Designing a minibinder against a DUF4440 domain

The binder covers a broad, largely hydrophobic surface, formed by strands and neighbouring helices and edged with charged side chains. It belongs to a DUF4440 domain-containing protein from Actinomycetes, whose sequence here may be just one domain. All structures and binding effects below are computed, and none is measured in a laboratory.

Target sequence: MGDRGGAAAAGAPRARLAQARRELLDPEFTEVGRSGRRWNRETMLAELPAMDGPDTTGPQRRRVRVTDMVGRLLAPDLVHLTYATEVNGARALRSSLWRRNADGAWRLYYHQGTPAP

Starting binder, 92 residues: SEVEEILKELEKLVDEIKDEDARKSFKRYIKQLRKNYESATTEEEKEKQIIRIITALLIIFFVVAANNKNPDPAFLGRLPKAVAYFLAFSFF

The two are predicted to dock like this:
Amino acid sequence: MGDRGGAAAAGAPRARLAQARRELLDPEFTEVGRSGRRWNRETMLAELPAMDGPDTTGPQRRRVRVTDMVGRLLAPDLVHLTYATEVNGARALRSSLWRRNADGAWRLYYHQGTPAP
Amino acid sequence: SEVEEILKELEKLVDEIKDEDARKSFKRYIKQLRKNYESATTEEEKEKQIIRIITALLIIFFVVAANNKNPDPAFLGRLPKAVAYFLAFSFF
Repeated sequence: MGDRGGAAAAGAPRARLAQARRELLDPEFTEVGRSGRRWNRETMLAELPAMDGPDTTGPQRRRVRVTDMVGRLLAPDLVHLTYATEVNGARALRSSLWRRNADGAWRLYYHQGTPAP
Repeated sequence: SEVEEILKELEKLVDEIKDEDARKSFKRYIKQLRKNYESATTEEEKEKQIIRIITALLIIFFVVAANNKNPDPAFLGRLPKAVAYFLAFSFF
């Protein structure tokens, strides 16, 4: 039996997700969530552990469906993504603006979710 | 490796961009992503570059899909993981 020590797949998905949020949120990031709540980079990062999903205490089989994703290059450094999500039967239409920052990295500048039937 | 496979798919997708200026710009960006990943010396820097590579995958894929009709099926298999990363930013 191989001695892997579990290292190959070790990183916790939550820790990797938190790192992704820190790396990918634009300094001027804002969002209007499907509840109508407004967020910015500071408040989003401050509440990430408490907001690690719709229900962090419950299901093992949490699954997010994404459909109808389309990307449009609005400018050389600006992409508009639109898509639909379904989480626990709750459907939302989503709009995201990604832009290239001065350091070359693409970051999420704006996101909006809207409840849908 | 998984990262190398993603980079190879990015290179294929960029070749499908018909606008010459956009294709050149994205090709340069992908080359820079590969170089930065290969030169990273710490695990923190490697993870930072992996995050950027996955983000590029999503962005470029859907730009190409909007302009082309026939995405590579092998690439589509990696899409759910990339999408899961972006959904983590969506707070309802």

Substitutions are always in the binder, and target residues are marked as such. Each mutant is made from the current lead and compared with it, beginning with the starting design.

1. What does Y29→E do in helix 2? Result: The mutant is predicted to bind better and becomes the current lead. Tyrosine packs against target W106. Glutamate keeps that contact, adds a hydrogen bond to it and forms a salt bridge with target R100. A negative charge beside this arginine plausibly explains the gain, although the pose also shifts and binder S90 leaves target H111.

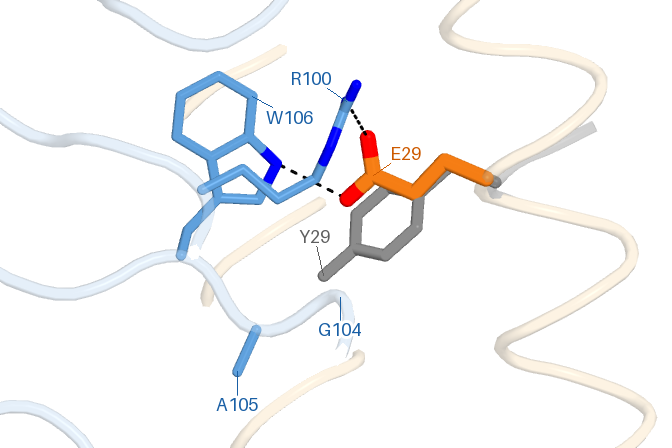
Y29→E near target R100 and W106, with the old side chain gray, the new one orange and target residues blue. The close-ups each come from a single predicted structure, whose polar contacts are dashed; the text follows the consensus of the predictions, so the two can differ.

2. How does F75→T/A88→M, in helix 4, fare? Result: It ranks higher, and both substitutions are carried forward. Neither position touches the target steadily before or after, so the contacts do not explain the improvement.

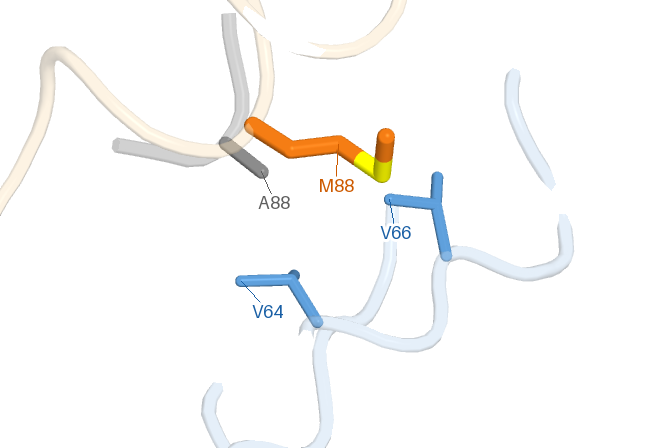
A88→M with target V64 and V66.

3. What follows from T55→W/F92→M? Result: The pair is predicted to diminish binding and is dropped. In helix 3, tryptophan meets the same target residues as threonine, L24 and W98. At the chain's end, methionine keeps target M44 and the backbone hydrogen bond to target R34, but trades target L48 and M51 for E31. Binder S25 also loses its hydrogen bond to target R100. Losing hydrophobic cover may matter, but neither substitution is isolated.

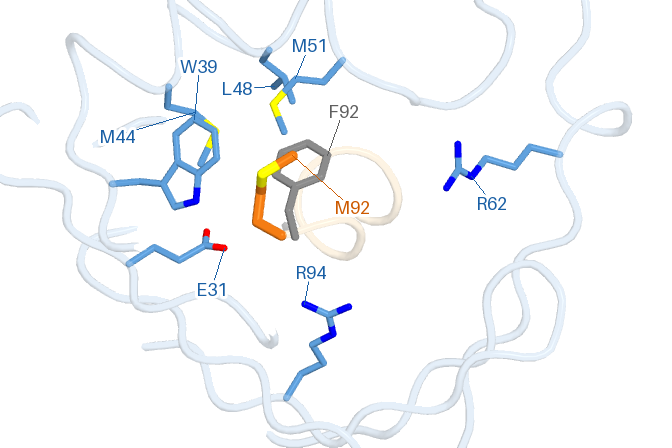
F92→M with target E31, M44, L48 and M51.

4. What about E29→Q/I59→S/L87→I/F89→G? Result: This is expected to be a far weaker binder, and it cannot be placed reliably on the target. Glutamine removes the charge paired with target R100, while serine puts a small polar group where I59, in helix 3, lies against target V79, W98 and W106. Either could be costly. Positions 87 and 89 have no steady contact to lose.

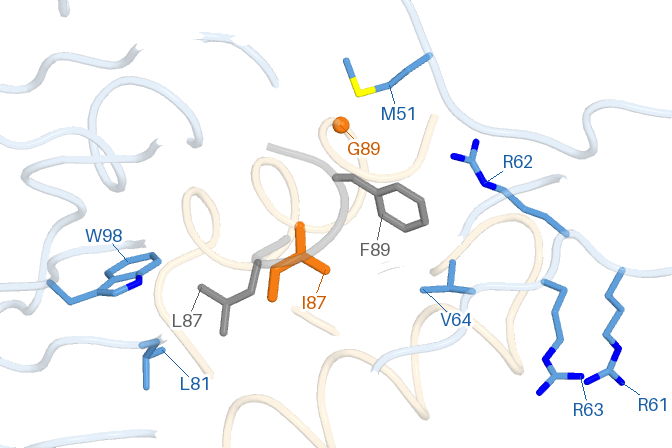
F89→G and L87→I with target R62, V64, L81 and W98.

5. What happens when helix 4 takes Y85→A/F89→L? Result: The ranking is about the same, so the current lead stays. Neither aromatic ring has a steady target partner, which may be why both can go. In a shifted pose, leucine reaches target V64 while binder F92 leaves target M44.

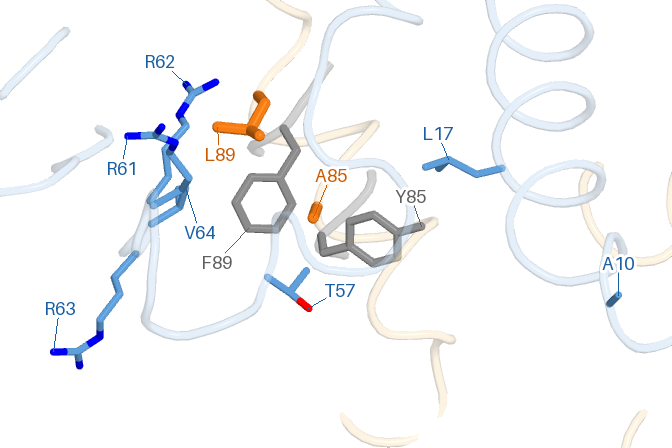
F89→L and Y85→A with target L17, R62 and V64.

6. Does E2→A/A22→S/I50→D/Y85→H make a difference? Result: Predicted binding is essentially unchanged, and nothing is kept. Position 22 only grazes target L73 and P76 as either residue, and the others make no steady contact. That probably explains why even a new charge at 50 is tolerated.

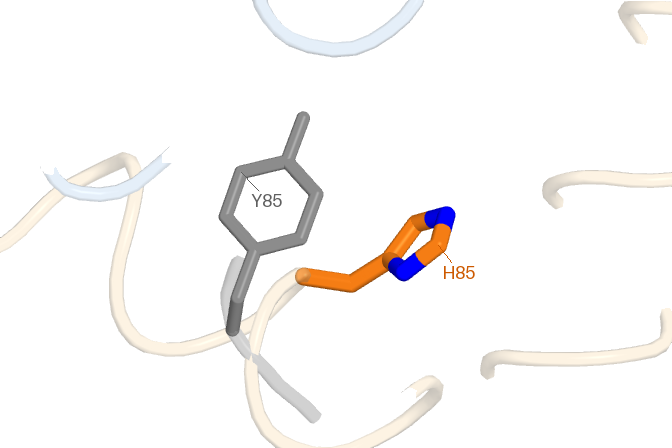
Y85→H, with the old binder laid onto the new pose and no target residue near enough to draw.

7. Where does A82→P/F92→V leave the design? Result: It ranks level with the current lead, which is retained. Position 82 makes no steady contact. Valine gives up target M44, L48, M51 and the R34 hydrogen bond, but meets target W39 and makes backbone hydrogen bonds with target E31 and R94. Binder F91 gains target T85 and R94. The tail seems to find a comparable arrangement.

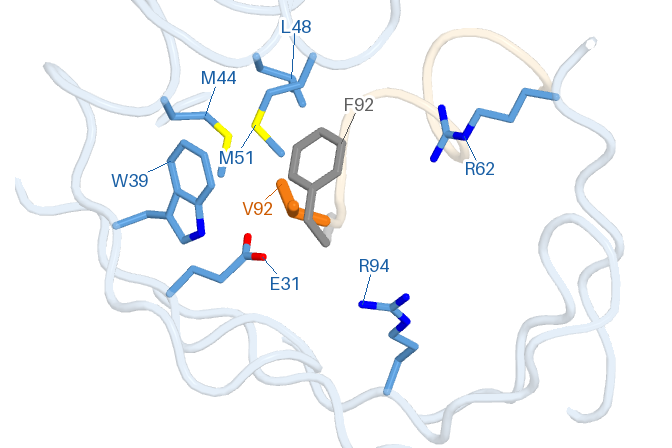
F92→V with target E31, W39, M44 and R94.

8. What comes of E2→N/A66→L/L87→F/S90→Y? Result: The mutant is expected to bind about as well and is not adopted. Leucine 66 reaches target M69, and phenylalanine 87 settles against target V64, V66, M69 and Y83, while 2 and 90 stay free. The pose shifts, and binder F92 loses target R34 and M51, perhaps cancelling the added hydrophobic packing.

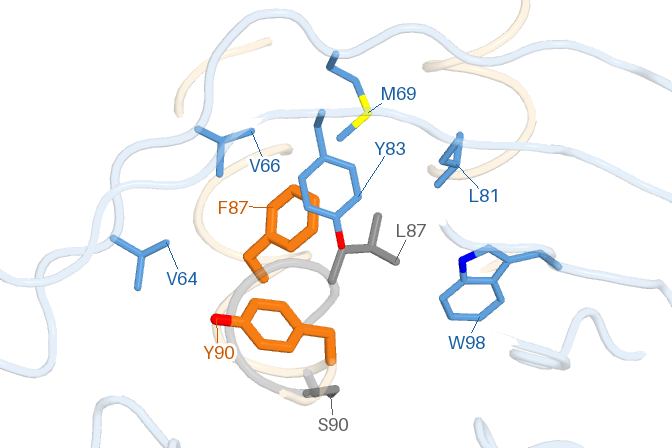
L87→F and S90→Y with target V64, V66, M69 and Y83.

9. How does S25→D/F89→L compare? Result: It is predicted to bind worse and is set aside. Serine, in helix 2, hydrogen-bonds to target R100; aspartate merely brushes R100 and P76, despite its complementary charge. Leucine gains target R21, L24, L25 and W98, while binder I51 loses target E23. Since mutant 5 tolerates F89→L, suspicion falls on aspartate, though it is never tested alone.

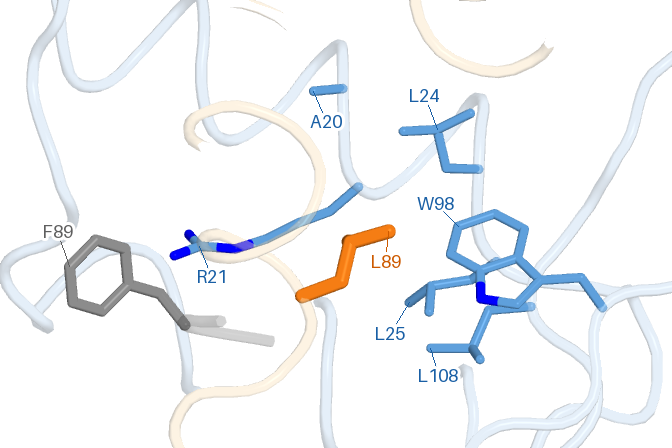
F89→L with target R21, L24, L25 and W98, the old binder laid onto the new pose.

10. What is the effect of E29→R/K48→P/R52→E/F89→M? Result: It ranks much lower, and no trustworthy pose emerges. The charge reversals would set arginine against target R100, and glutamate against target E23 and D103, replacing salt bridges with repulsion. Proline may also distort helix 3 where K48 rests on target E23. Position 89 has no steady contact to lose. The blame cannot be apportioned.

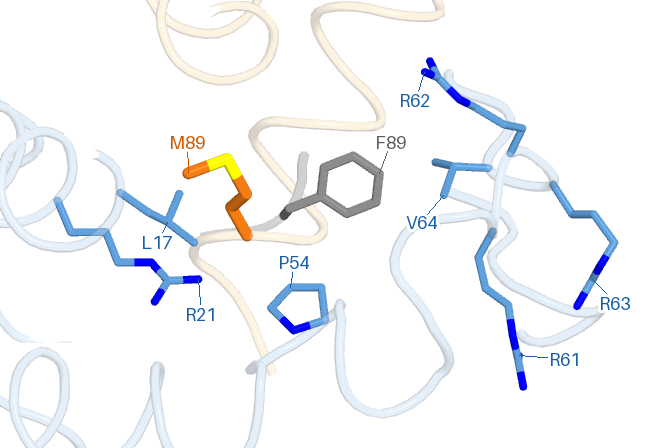
F89→M with target L17, R21, R62 and V64.

11. And I17→L/F26→Q/M88→F/F89→W? Result: The predicted effect is neutral, and the current lead holds. In helix 4, phenylalanine 88 finds target R21 and L48, and tryptophan 89 finds target L24, L25 and L108. Leucine 17 skims target L73. But glutamine 26 exchanges packing on target L73 and W106 for a hydrogen bond to the backbone of target P76, and binder E29 also loses target W106. Gains and losses appear to balance.

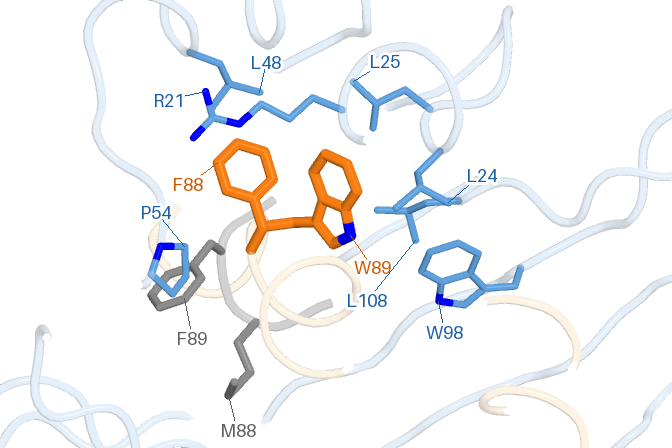
F89→W and M88→F with target R21, L24, L48 and L108, the old binder laid onto the new pose.

12. What does A82→M/L87→F do in helix 4? Result: The ranking hardly moves, and neither is kept. Position 82 remains without a partner, and phenylalanine only brushes target Y83. Its fuller packing in mutant 8 may depend on that mutant's shifted pose.

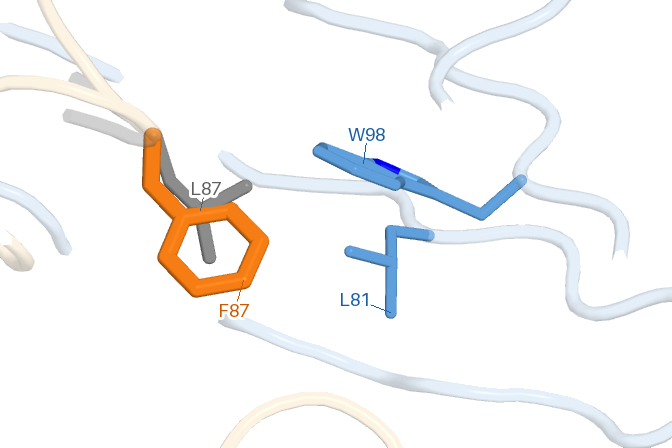
L87→F with target L81 and W98.

13. How does the complex respond to A22→L/A56→G/I59→V/M88→A? Result: The set is predicted to destabilize it greatly, leaving the pose uncertain. Valine shortens the side chain lying on target V79, W98 and W106, and glycine may loosen helix 3 nearby. Leucine adds bulk near target L73 and P76, and alanine undoes part of mutant 2. Both mutants that shrink I59 fare badly, which suggests its importance without isolating it.

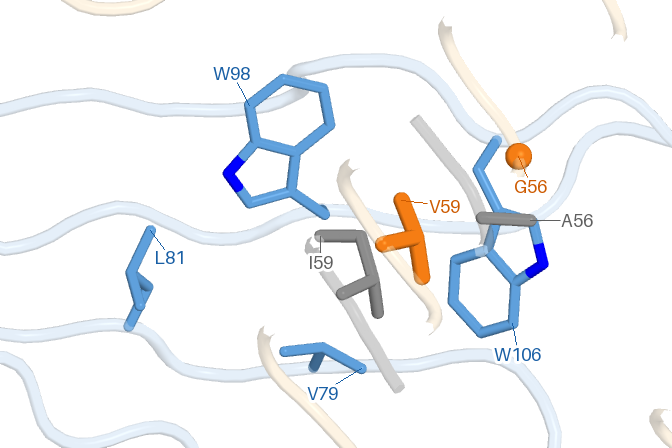
I59→V and A56→G with target V79, W98 and W106.

14. What does F89→L do alone? Result: Predicted binding stays about the same, and phenylalanine remains. It has no steady contact here, and leucine only skims target L48. This strengthens the case against aspartate in mutant 9.

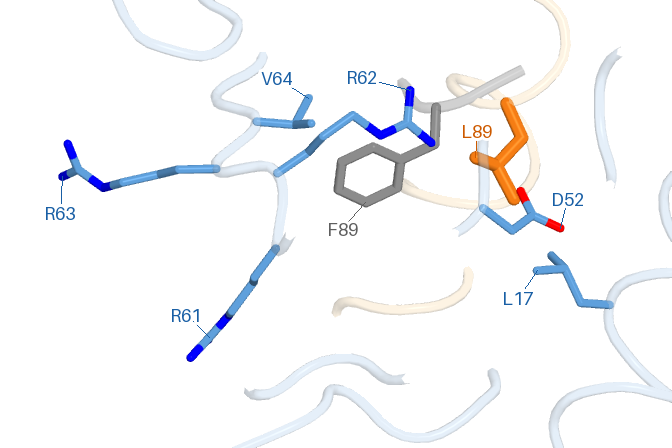
F89→L with target L17, R62 and V64.

15. What about S25→R/I51→L/F62→L/S90→T? Result: The combination is predicted to boost binding and becomes the current lead. Arginine swaps the hydrogen bond to target R100 for packing on target P76. Leucine 51 keeps target A20 and E23 but loses L24. Leucine 62 keeps target M69 and adds L81, losing the backbone bond to target G71. Threonine 90 reaches target H111. As the pose shifts, binder V83 meets target V66 and M69, and binder M88 makes a backbone hydrogen bond with target R21. Better seating of helix 4 is a plausible cause, but no single substitution can claim it.

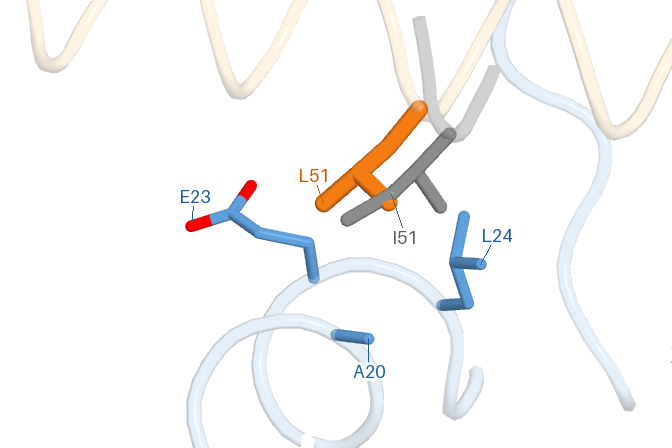
I51→L with target A20, E23 and L24.

16. What follows from R25→L/I50→M/L62→Q/Y85→D? Result: This is expected to be a weaker binder and is discarded. Leucine 25 still touches target P76, position 50 stays free, and aspartate 85 loses a faint contact with target L24. Glutamine restores the backbone bond to target G71, but brings a polar group against target M69 and L81. Binder V83 and F86 both leave target M69, so helix 4 may sit less well.

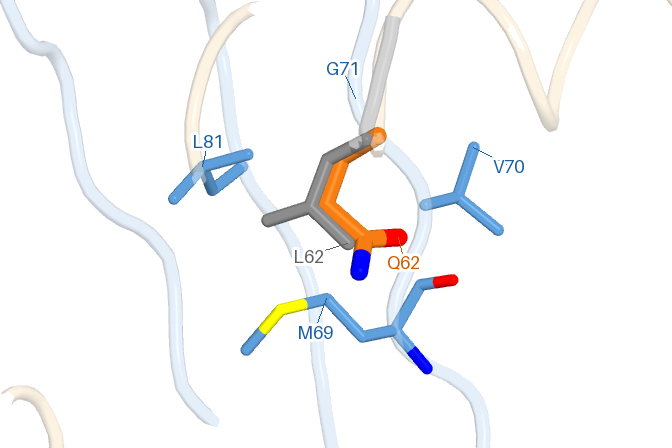
L62→Q with target M69, G71 and L81.

17. What happens with F92→N at the chain's end? Result: It ranks far lower and is not kept. Asparagine leaves target M51 for W39 and M44, with backbone hydrogen bonds to target E31 and R94. The pose shifts, pulling binder V83 and F86 off target M69. Valine makes similar contacts without penalty in mutant 7, on an earlier lead, so the trouble may be a polar side chain among hydrophobic neighbours.

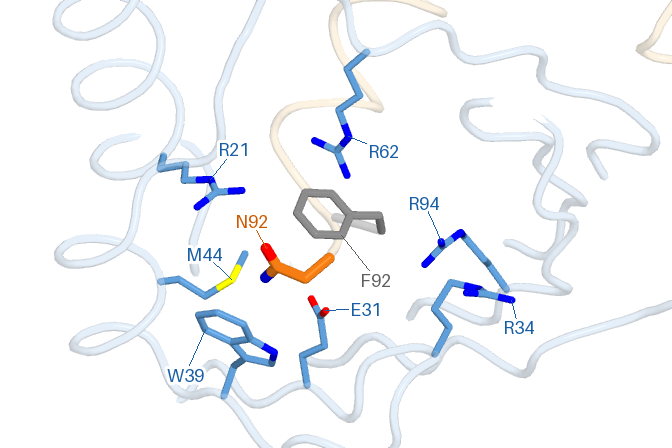
F92→N with target E31, W39, M44 and R94.

18. How does F89→L/T90→S fare? Result: The pair is predicted to bind worse, so the current lead stands. In this lead F89 packs against target A20, R21, L24 and W98, and leucine keeps them all. Serine loses target H111, and binder V83 leaves target M69. Threonine's methyl group may be what is missed, though F89→L is tested alone only on the earlier lead.

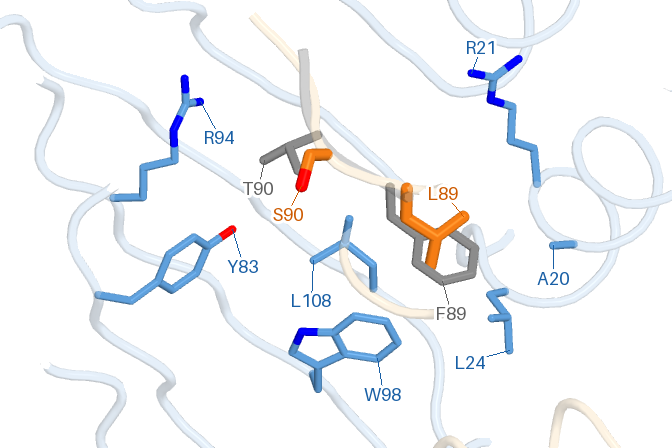
F89→L and T90→S with target R21, L24, R94 and W98.

19. What is the outcome of R52→Q/V63→A/L87→P/F91→Y? Result: The set is predicted to diminish binding sharply, and no dependable pose is found. Glutamine removes the salt bridge to target D103, and alanine shrinks the side chain touching target L73 and V79. Proline may disrupt helix 4 beside target V66, and tyrosine adds a hydroxyl among target W39, M44, L48 and M51. Any of these could contribute.

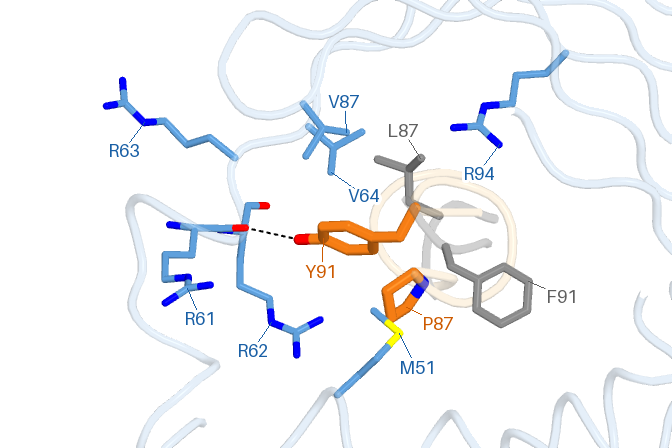
F91→Y and L87→P with target M51, V64 and R94.

The best design overall is mutant 15, carrying S25→R/Y29→E/I51→L/F62→L/F75→T/A88→M/S90→T. It ranks far higher than the start, and its interface is predicted with confidence.

Final binder: SEVEEILKELEKLVDEIKDEDARKRFKREIKQLRKNYESATTEEEKEKQILRIITALLIIFLVVAANNKNPDPATLGRLPKAVAYFLMFTFF

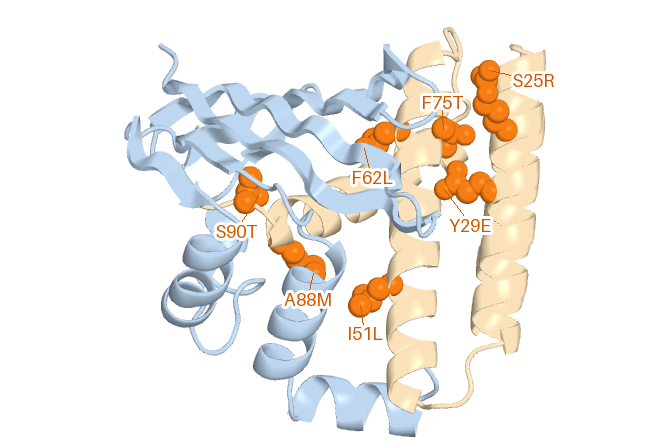
The whole final complex, with the target pale blue, the binder pale orange and side chains that differ from the start as orange spheres.

What does this target want? The predictions favor a hydrophobic centre, with binder I59, L62, V63 and F86 covering target M69, L73, V79, L81, W98 and W106. Nonpolar side chains extend that cover: binder V83 and L87 on target V66, binder F89 on target L24, and binder F91 and F92 around target M51, with binder T90 against target H111. At the rim they favor binder F26 and glutamate 29 beside target W106 and R100, and arginine 52 opposite target D103. The clearest single-substitution evidence is for glutamate over tyrosine at 29 and against asparagine at 92. Combined mutants also caution against shrinking 59, reversing the rim charges, or putting proline at 48 or 87. Extra contacts alone do not reliably raise the ranking, apparently because packing gained in one place is often lost in another.